# Mutations in a nanobody designed against TusA

The target is the sulfurtransferase TusA from Rhodobacterales.

Target sequence: MEPTLTIDARGLLCPLPVLKLQKRIKSLAAGNVLELIADDPAAVIDVPHYCNESGNELVKTEERETSTAYFVRKIA

Starting nanobody (VHH), numbered sequentially: QVQLQESGGGLVQAGGSLRLSCAASGYTSGIELYGWYRQAPGKEREFVAAIDDDGNTDYADSVKGRFTISRDNAKNTVYLQMNSLKPEDTAVYYCAADRRYSDDGGYWGQGTQVTVSS

The structures are predicted, and all binding outcomes are computed from them rather than measured.

## G105W

Binder G105, in CDR3, lies at the edge of contact with target D8 and R10. Replacing it with tryptophan gives a predicted loss. The candidate has no reliably modelled binding position, possibly because the loop cannot accommodate a large ring or needs the backbone freedom of glycine. The starting design remains the parent sequence.

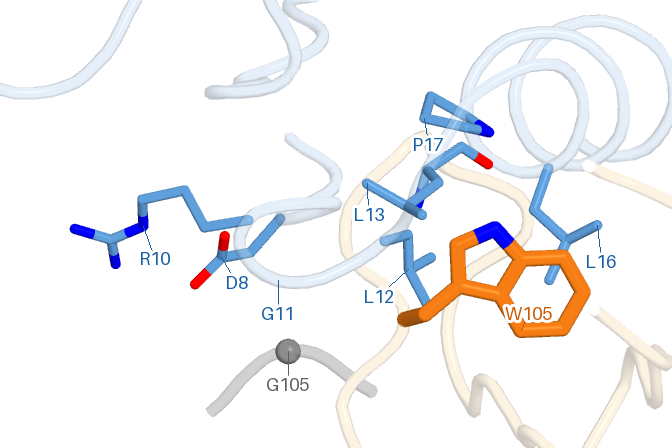
G105W, with the variant laid onto the earlier design's pose, showing the old residue in gray, the new one in orange and target residues, including D8, R10 and L12, in blue. Only one of the repeated predictions is pictured each time, with dashes for its possible hydrogen bonds; a bond that most other predictions lack is treated as absent in the text.

## R99Q, S102G and D103L

All three mutations fall in CDR3. Binder R99 hydrogen-bonds to target K20 through its backbone, while S102 and D103 only graze target D8. The candidate is predicted to bind more tightly and becomes the parent sequence.

Q99 keeps the backbone bond, G102 has no consistent target contact, and L103 brushes target T6, D8 and R10. Removing a positive charge near K20 and a negative one near D8 may ease repulsion, but this candidate cannot separate the three contributions.

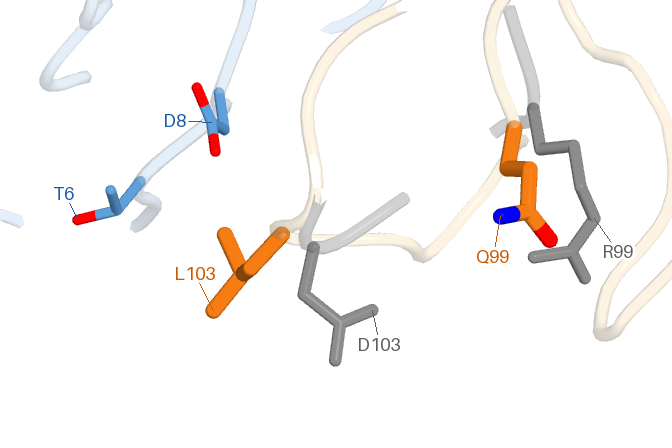
D103L and R99Q, shown with target T6 and D8.

## D98L

In CDR3, binder D98 rests against target L12 and K20 and forms a salt bridge with the lysine. Leucine here produces a large predicted gain and is carried forward.

L98 gives up the salt bridge but nestles among target A9, L12, L16 and the K20 side chain. Binder E32 adds contact with K20 and a salt bridge to target K23, and the backbone of binder R100 now bonds to K20. The site is largely hydrophobic, so leucine probably fills it without the cost of stripping water from a carboxylate, while E32 still offers K20 a charged partner.

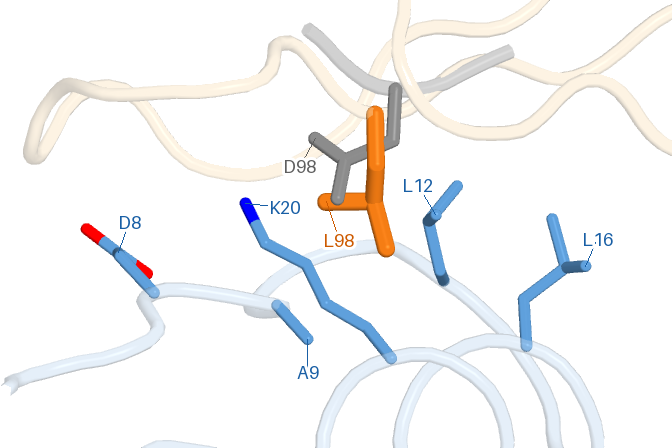
D98L, shown with target A9, L12, L16 and K20.

## G102S

This mutation restores the original serine at binder G102, which now lightly touches target D8. The result is a predicted loss, so the parent sequence keeps glycine. S102 makes only marginal contact with target D8 and K20, which does little to explain the difference. Glycine may permit a loop shape that is less favorable for other residues.

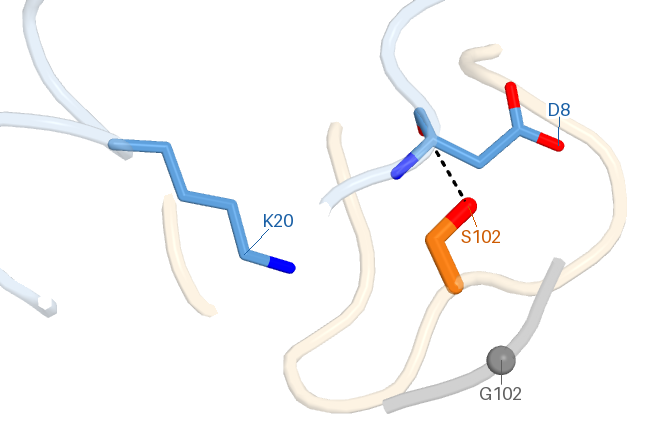
G102S, shown with target D8 and K20.

## G102P

The same glycine, at the fringe of target D8, becomes proline. This candidate is predicted to bind much more weakly and is set aside.

P102 lies against target L5 and I7 and forms a backbone-to-backbone hydrogen bond with D8, and binder D52 gains a salt bridge to target K23. However, binder E32 loses its bridge to K23, L98 leaves target A9, and R100 loses its backbone bond to target K20. The rigid proline seems to reshape CDR3, making local contacts at the expense of more useful ones.

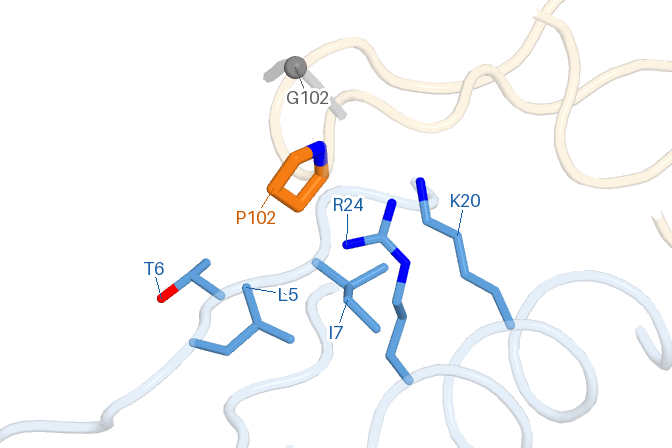
G102P, with the old binder laid onto the new pose, shown with target L5, T6, I7, K20 and R24.

## E32Q, Y34I and L103Y

Binder E32, in CDR1, forms salt bridges with target K20, K23 and R24. Nearby Y34 skims target L16, and L103 in CDR3 rests on target T6. Together the mutations cause a large predicted loss, and the parent sequence is unchanged. No dependable complex emerges. Neutralizing E32 beside a basic helix is a plausible cause, although the other mutations may contribute.

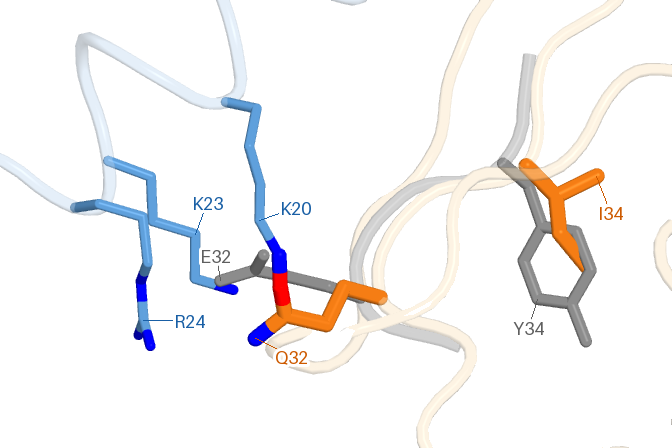
E32Q and Y34I, shown with target K20, K23 and R24.

## R100Y

Binder R100, in CDR3, bonds to target K20 through its backbone while holding a positive charge close to target K23 and R24. With tyrosine in its place, the nanobody is predicted to bind more weakly, so arginine stays.

Y100 makes backbone hydrogen bonds to K20 and R24 and leans on R24, and binder D58 gains contact with target L19. These contacts do not explain the loss. Removing an apparent charge clash is not enough to improve this model.

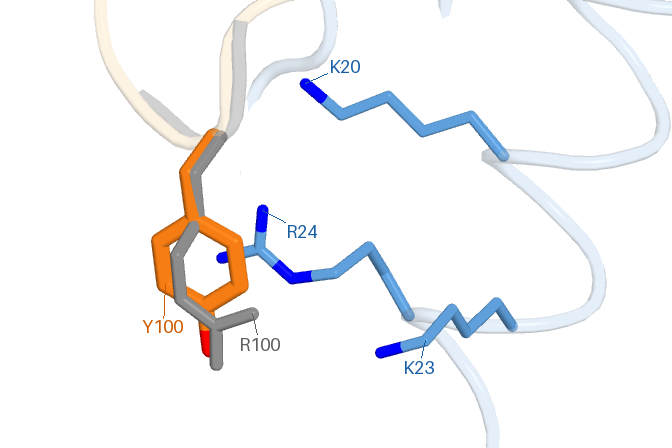
R100Y, shown with target K20, K23 and R24.

## E32V, A50Y and R100E

Binder E32 pairs with target K20, K23 and R24, and R100 sits near the same cluster, its backbone bonded to K20. A50, in CDR2, just reaches target L16 and L19. A large predicted loss follows, and none of the mutations is kept.

V32 retains only a faint contact with K23, Y50 covers target P15 and L19, and E100 bonds to R24 through its backbone. Binder Y37 gains a hydrogen bond to the target C14 backbone, but L33 and Q99 lose their contacts with K20, and L98 withdraws from target A9. The missing E32 salt bridges may matter most, though their effect is not isolated.

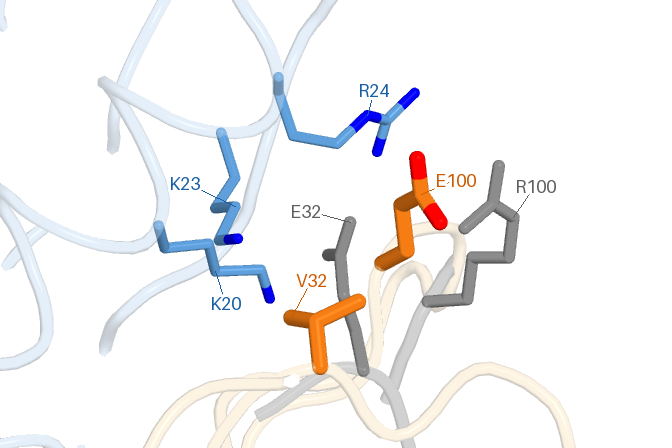
E32V and R100E, shown with target K20, K23 and R24.

## A97S

Binder A97, in CDR3, has only a glancing contact with target L12. Serine leaves predicted binding essentially unchanged, and the parent sequence retains alanine. S97 is just as peripheral, suggesting that either small side chain fits here.

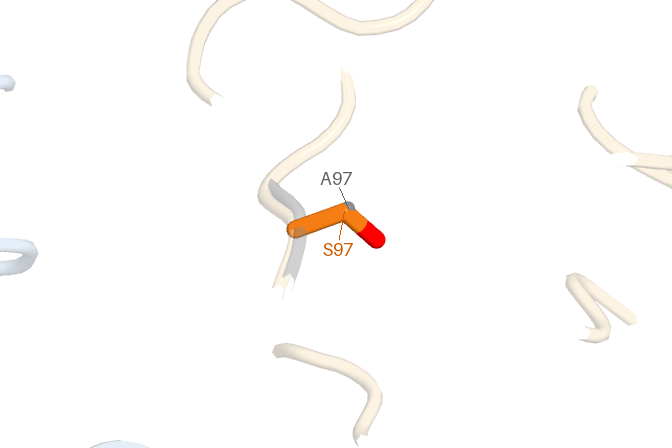
A97S, with no target residue close enough to be drawn.

## R100D

Aspartate reverses the charge of binder R100, which lies near target K23 and R24 and has a backbone bond to K20. The candidate is predicted to bind far more weakly and is not retained.

D100 makes backbone bonds to K20 and R24 but no salt bridge. Binder D52 takes up a bridge to K23 as E32 loses its own, and binder L98 slips off target L16. The short acidic side chain may disturb neighboring interactions without reaching a charged partner itself.

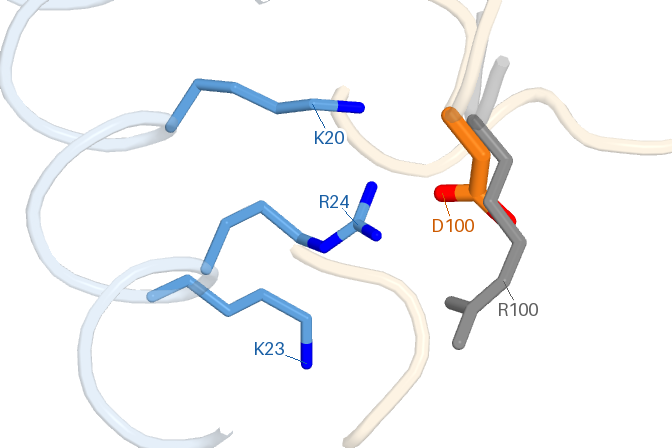
R100D, shown with target K20, K23 and R24.

## L98I

Binder L98, lodged among target A9, L12, L16 and K20, is exchanged for its isomer isoleucine. This yields a predicted gain, and the candidate becomes the parent sequence.

I98 keeps A9, L12 and K20 but no longer engages L16, while binder L103 gains contact with target D8. Isoleucine preserves the hydrophobic character of the position, and its branch close to the backbone may seat CDR3 more favorably.

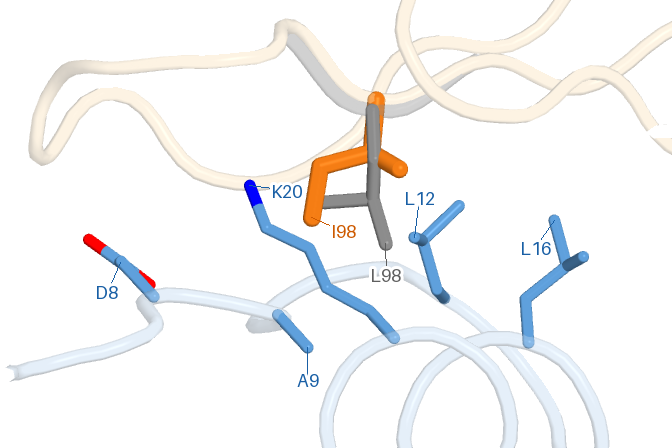
L98I, shown with target D8, A9, L12, L16 and K20.

## G35W, R100D and D104Y

Binder G35, in CDR1, grazes target L16, and D104, in CDR3, grazes target D8. The R100 backbone now bonds to both K20 and R24 of the target. The combination brings a large predicted loss and is discarded.

The model cannot place this nanobody with confidence. R100D was already unfavorable alone in the previous parent sequence, and tryptophan at position 35 may add crowding, but the individual effects are unresolved.

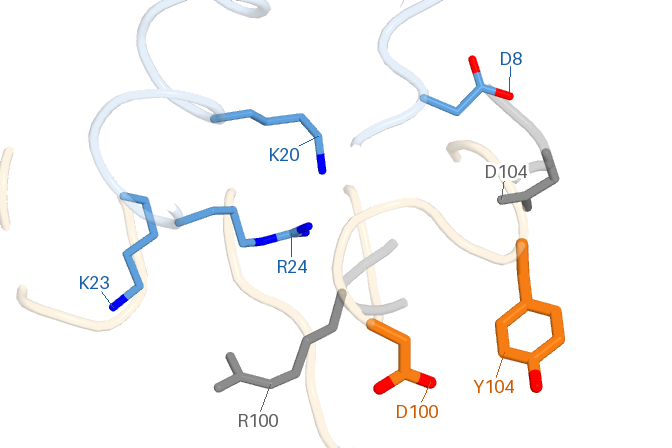
R100D and D104Y, shown with target D8, K20, K23 and R24.

## G106L

Binder G106, in CDR3, shares a backbone-to-backbone hydrogen bond with target R10. The leucine candidate is predicted to bind much more weakly, leaving the parent sequence as it is.

L106 reaches target L12, L13 and L16, but the nanobody shifts on the target. Binder E32 loses its close contact with target K20 and K23, along with its salt bridge to K23. Glycine probably allows a close backbone approach that a bulky side chain prevents, even one suited to the hydrophobic surroundings.

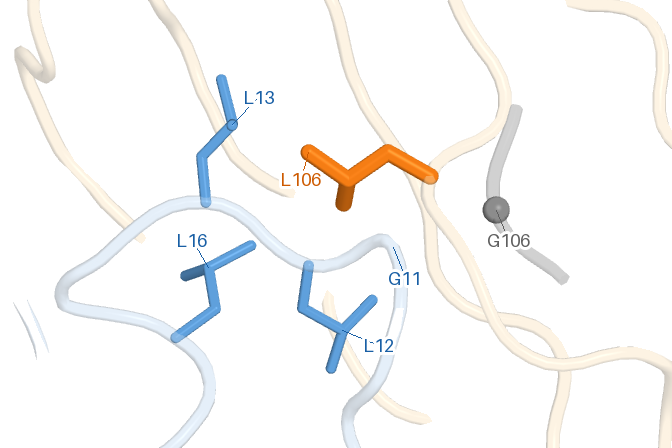
G106L, with the old binder laid onto the new pose, shown with target G11, L12, L13 and L16.

## Y101D

The CDR3 residue Y101 lies against target R24. Changing it to aspartate makes no appreciable difference to predicted binding, and tyrosine is kept. D101 forms a salt bridge with R24, so the ion pair appears to be worth about as much as the aromatic contact it replaces.

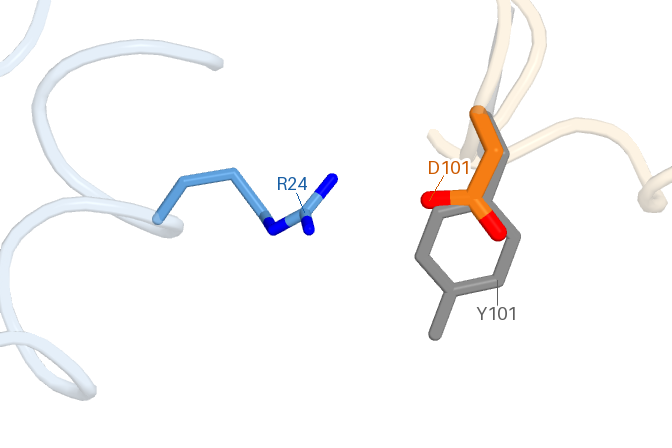
Y101D, shown with target R24.

## Y34G

Binder Y34, in CDR1, makes only slight contact with target L16. Removing its side chain leads to a predicted loss, so the mutation is dropped. G34 has no persistent contact with the target. Since so little direct contact is lost, the tyrosine may serve mainly to support the nanobody's own binding surface.

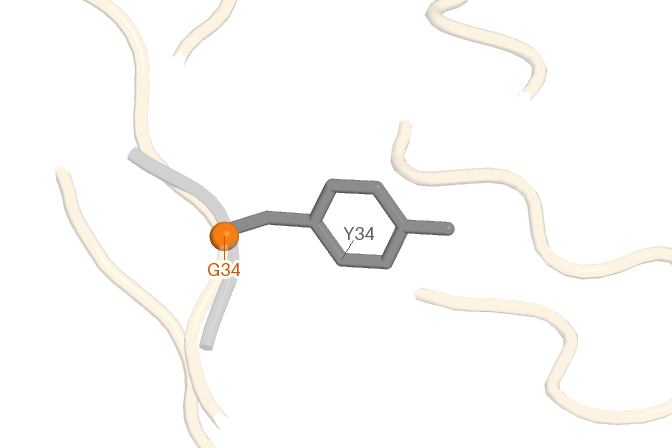
Y34G, with no target residue close enough to be drawn.

## R100E

Glutamate replaces binder R100, whose backbone bonds to target K20 and R24 and whose charge sits near K23 and R24. Predicted binding is about the same, and the parent sequence keeps arginine.

E100 preserves the backbone bonds and adds a salt bridge to R24. Its extra length may explain why it is tolerated where aspartate was not, although aspartate alone was tested with leucine at position 98. Charge by itself is a poor guide at this position.

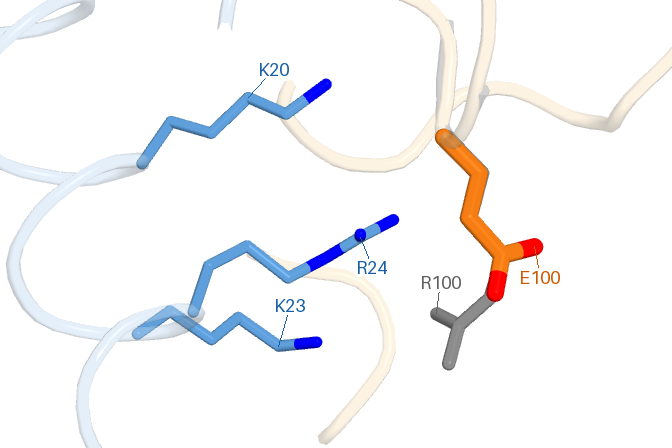
R100E, shown with target K20, K23 and R24.

## E32G, L33Q and D58S

In CDR1, binder E32 forms salt bridges with target K20, K23 and R24, and L33 sits against target L16, L19 and K20. D58, in CDR2, also contacts L19. The candidate shows a large predicted loss and is not carried forward.

Its position on the target is uncertain. The mutations remove both charge pairing and hydrophobic cover from the target helix, and either change could be responsible.

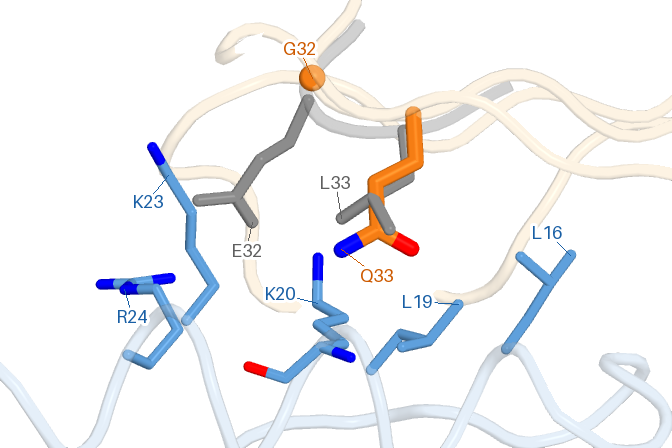
L33Q and E32G, shown with target L16, L19, K20, K23 and R24.

## I98D, G102S and G106A

Two CDR3 positions revert to their starting residues: I98, which contacts target A9, L12 and K20, and G102, which skims target D8. Binder G106, bonded to the target R10 backbone, becomes alanine. This candidate is predicted to bind far more weakly, and the parent sequence stands.

D98 regains its salt bridge to K20 and still touches L12, but loses A9. S102 has no stable target contact, while A106 keeps the R10 bond and touches target G11 and L12. Binder F47 gains contact with target L16, but E32 loses contact with K20 and its bridge to target K23, and L33 leaves target L19. Earlier single mutations favored leucine over aspartate at 98 and glycine over serine at 102, so the reversions could account for the loss without any harm from alanine.

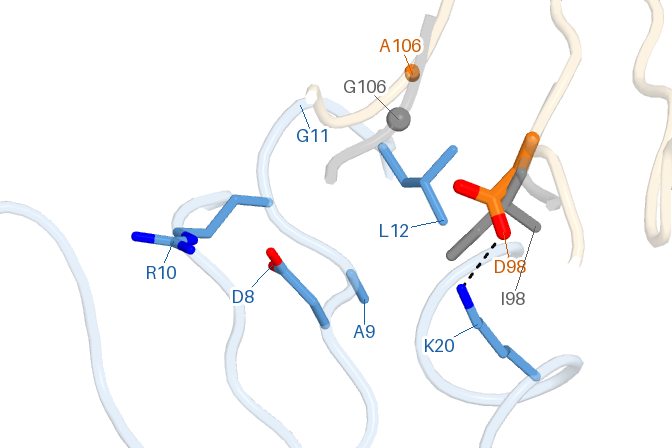
I98D and G106A, shown with target A9, R10, G11, L12 and K20.

## A96W

Binder A96, at the base of CDR3, lightly touches target L12 and L16. Tryptophan gives a large predicted loss and is not adopted. No binding arrangement is predicted with confidence, probably because there is too little room for the ring, despite its hydrophobic neighbors.

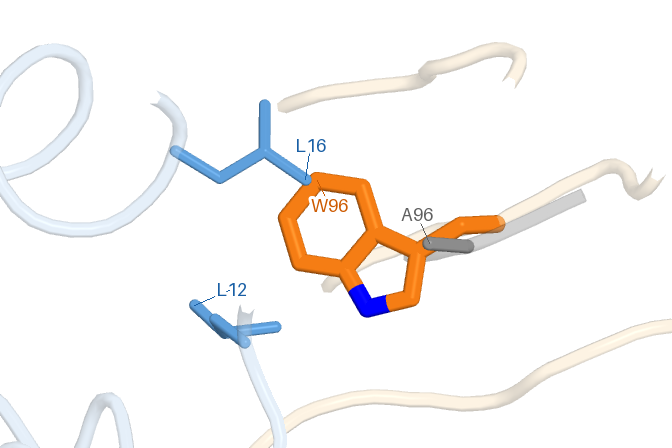
A96W, shown with target L12 and L16.

## The resulting design

The best design overall carries D98I, R99Q, S102G and D103L. It is predicted to bind much more tightly than the starting nanobody, and its interface is modelled with confidence.

Final sequence: QVQLQESGGGLVQAGGSLRLSCAASGYTSGIELYGWYRQAPGKEREFVAAIDDDGNTDYADSVKGRFTISRDNAKNTVYLQMNSLKPEDTAVYYCAAIQRYGLDGGYWGQGTQVTVSS

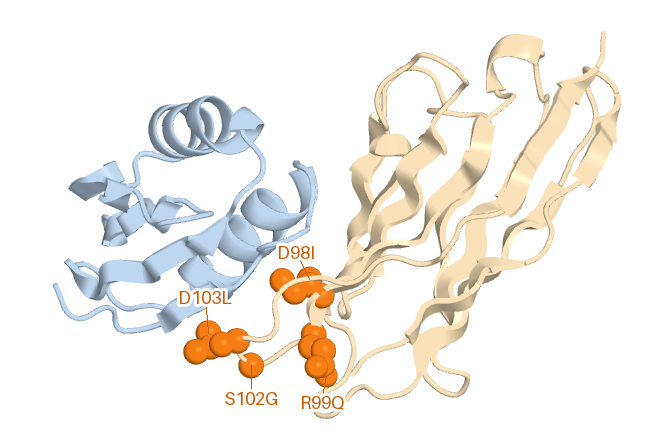
The whole final complex, with the target in pale blue, the binder in pale orange and the side chains that differ from the start as orange spheres.

## What the predictions favor against TusA

The predictions favor hydrophobic side chains over the target surface running from A9 to L19. The clearest preference is at binder position 98, where leucine outperforms aspartate and isoleucine improves on leucine. Binder L33 covers target L16 and L19, while framework residues Y37, R45, F47 and W108 meet the stretch from target G11 to L16. Those framework residues were never varied, so their importance is inferred from contacts alone.

The basic target residues K20, K23 and R24 are met by acidic side chains, with binder E32 pairing across the cluster and D53 and D54 pairing with K23. Every candidate that replaces E32 shows a large predicted loss, though each also carries other mutations. Additional acids bring no predicted gain: Y101D and R100E are neutral, and R100D is strongly unfavorable.

CDR3 also binds through its backbone, with Q99 and R100 bonding to target K20, G105 to target D8 and G106 to target R10. The predictions favor keeping glycine at binder positions 102, 105 and 106, a small residue at 96 and tyrosine at 34. They disfavor bulky or rigid replacements at those glycines, even when the new side chain finds contacts of its own.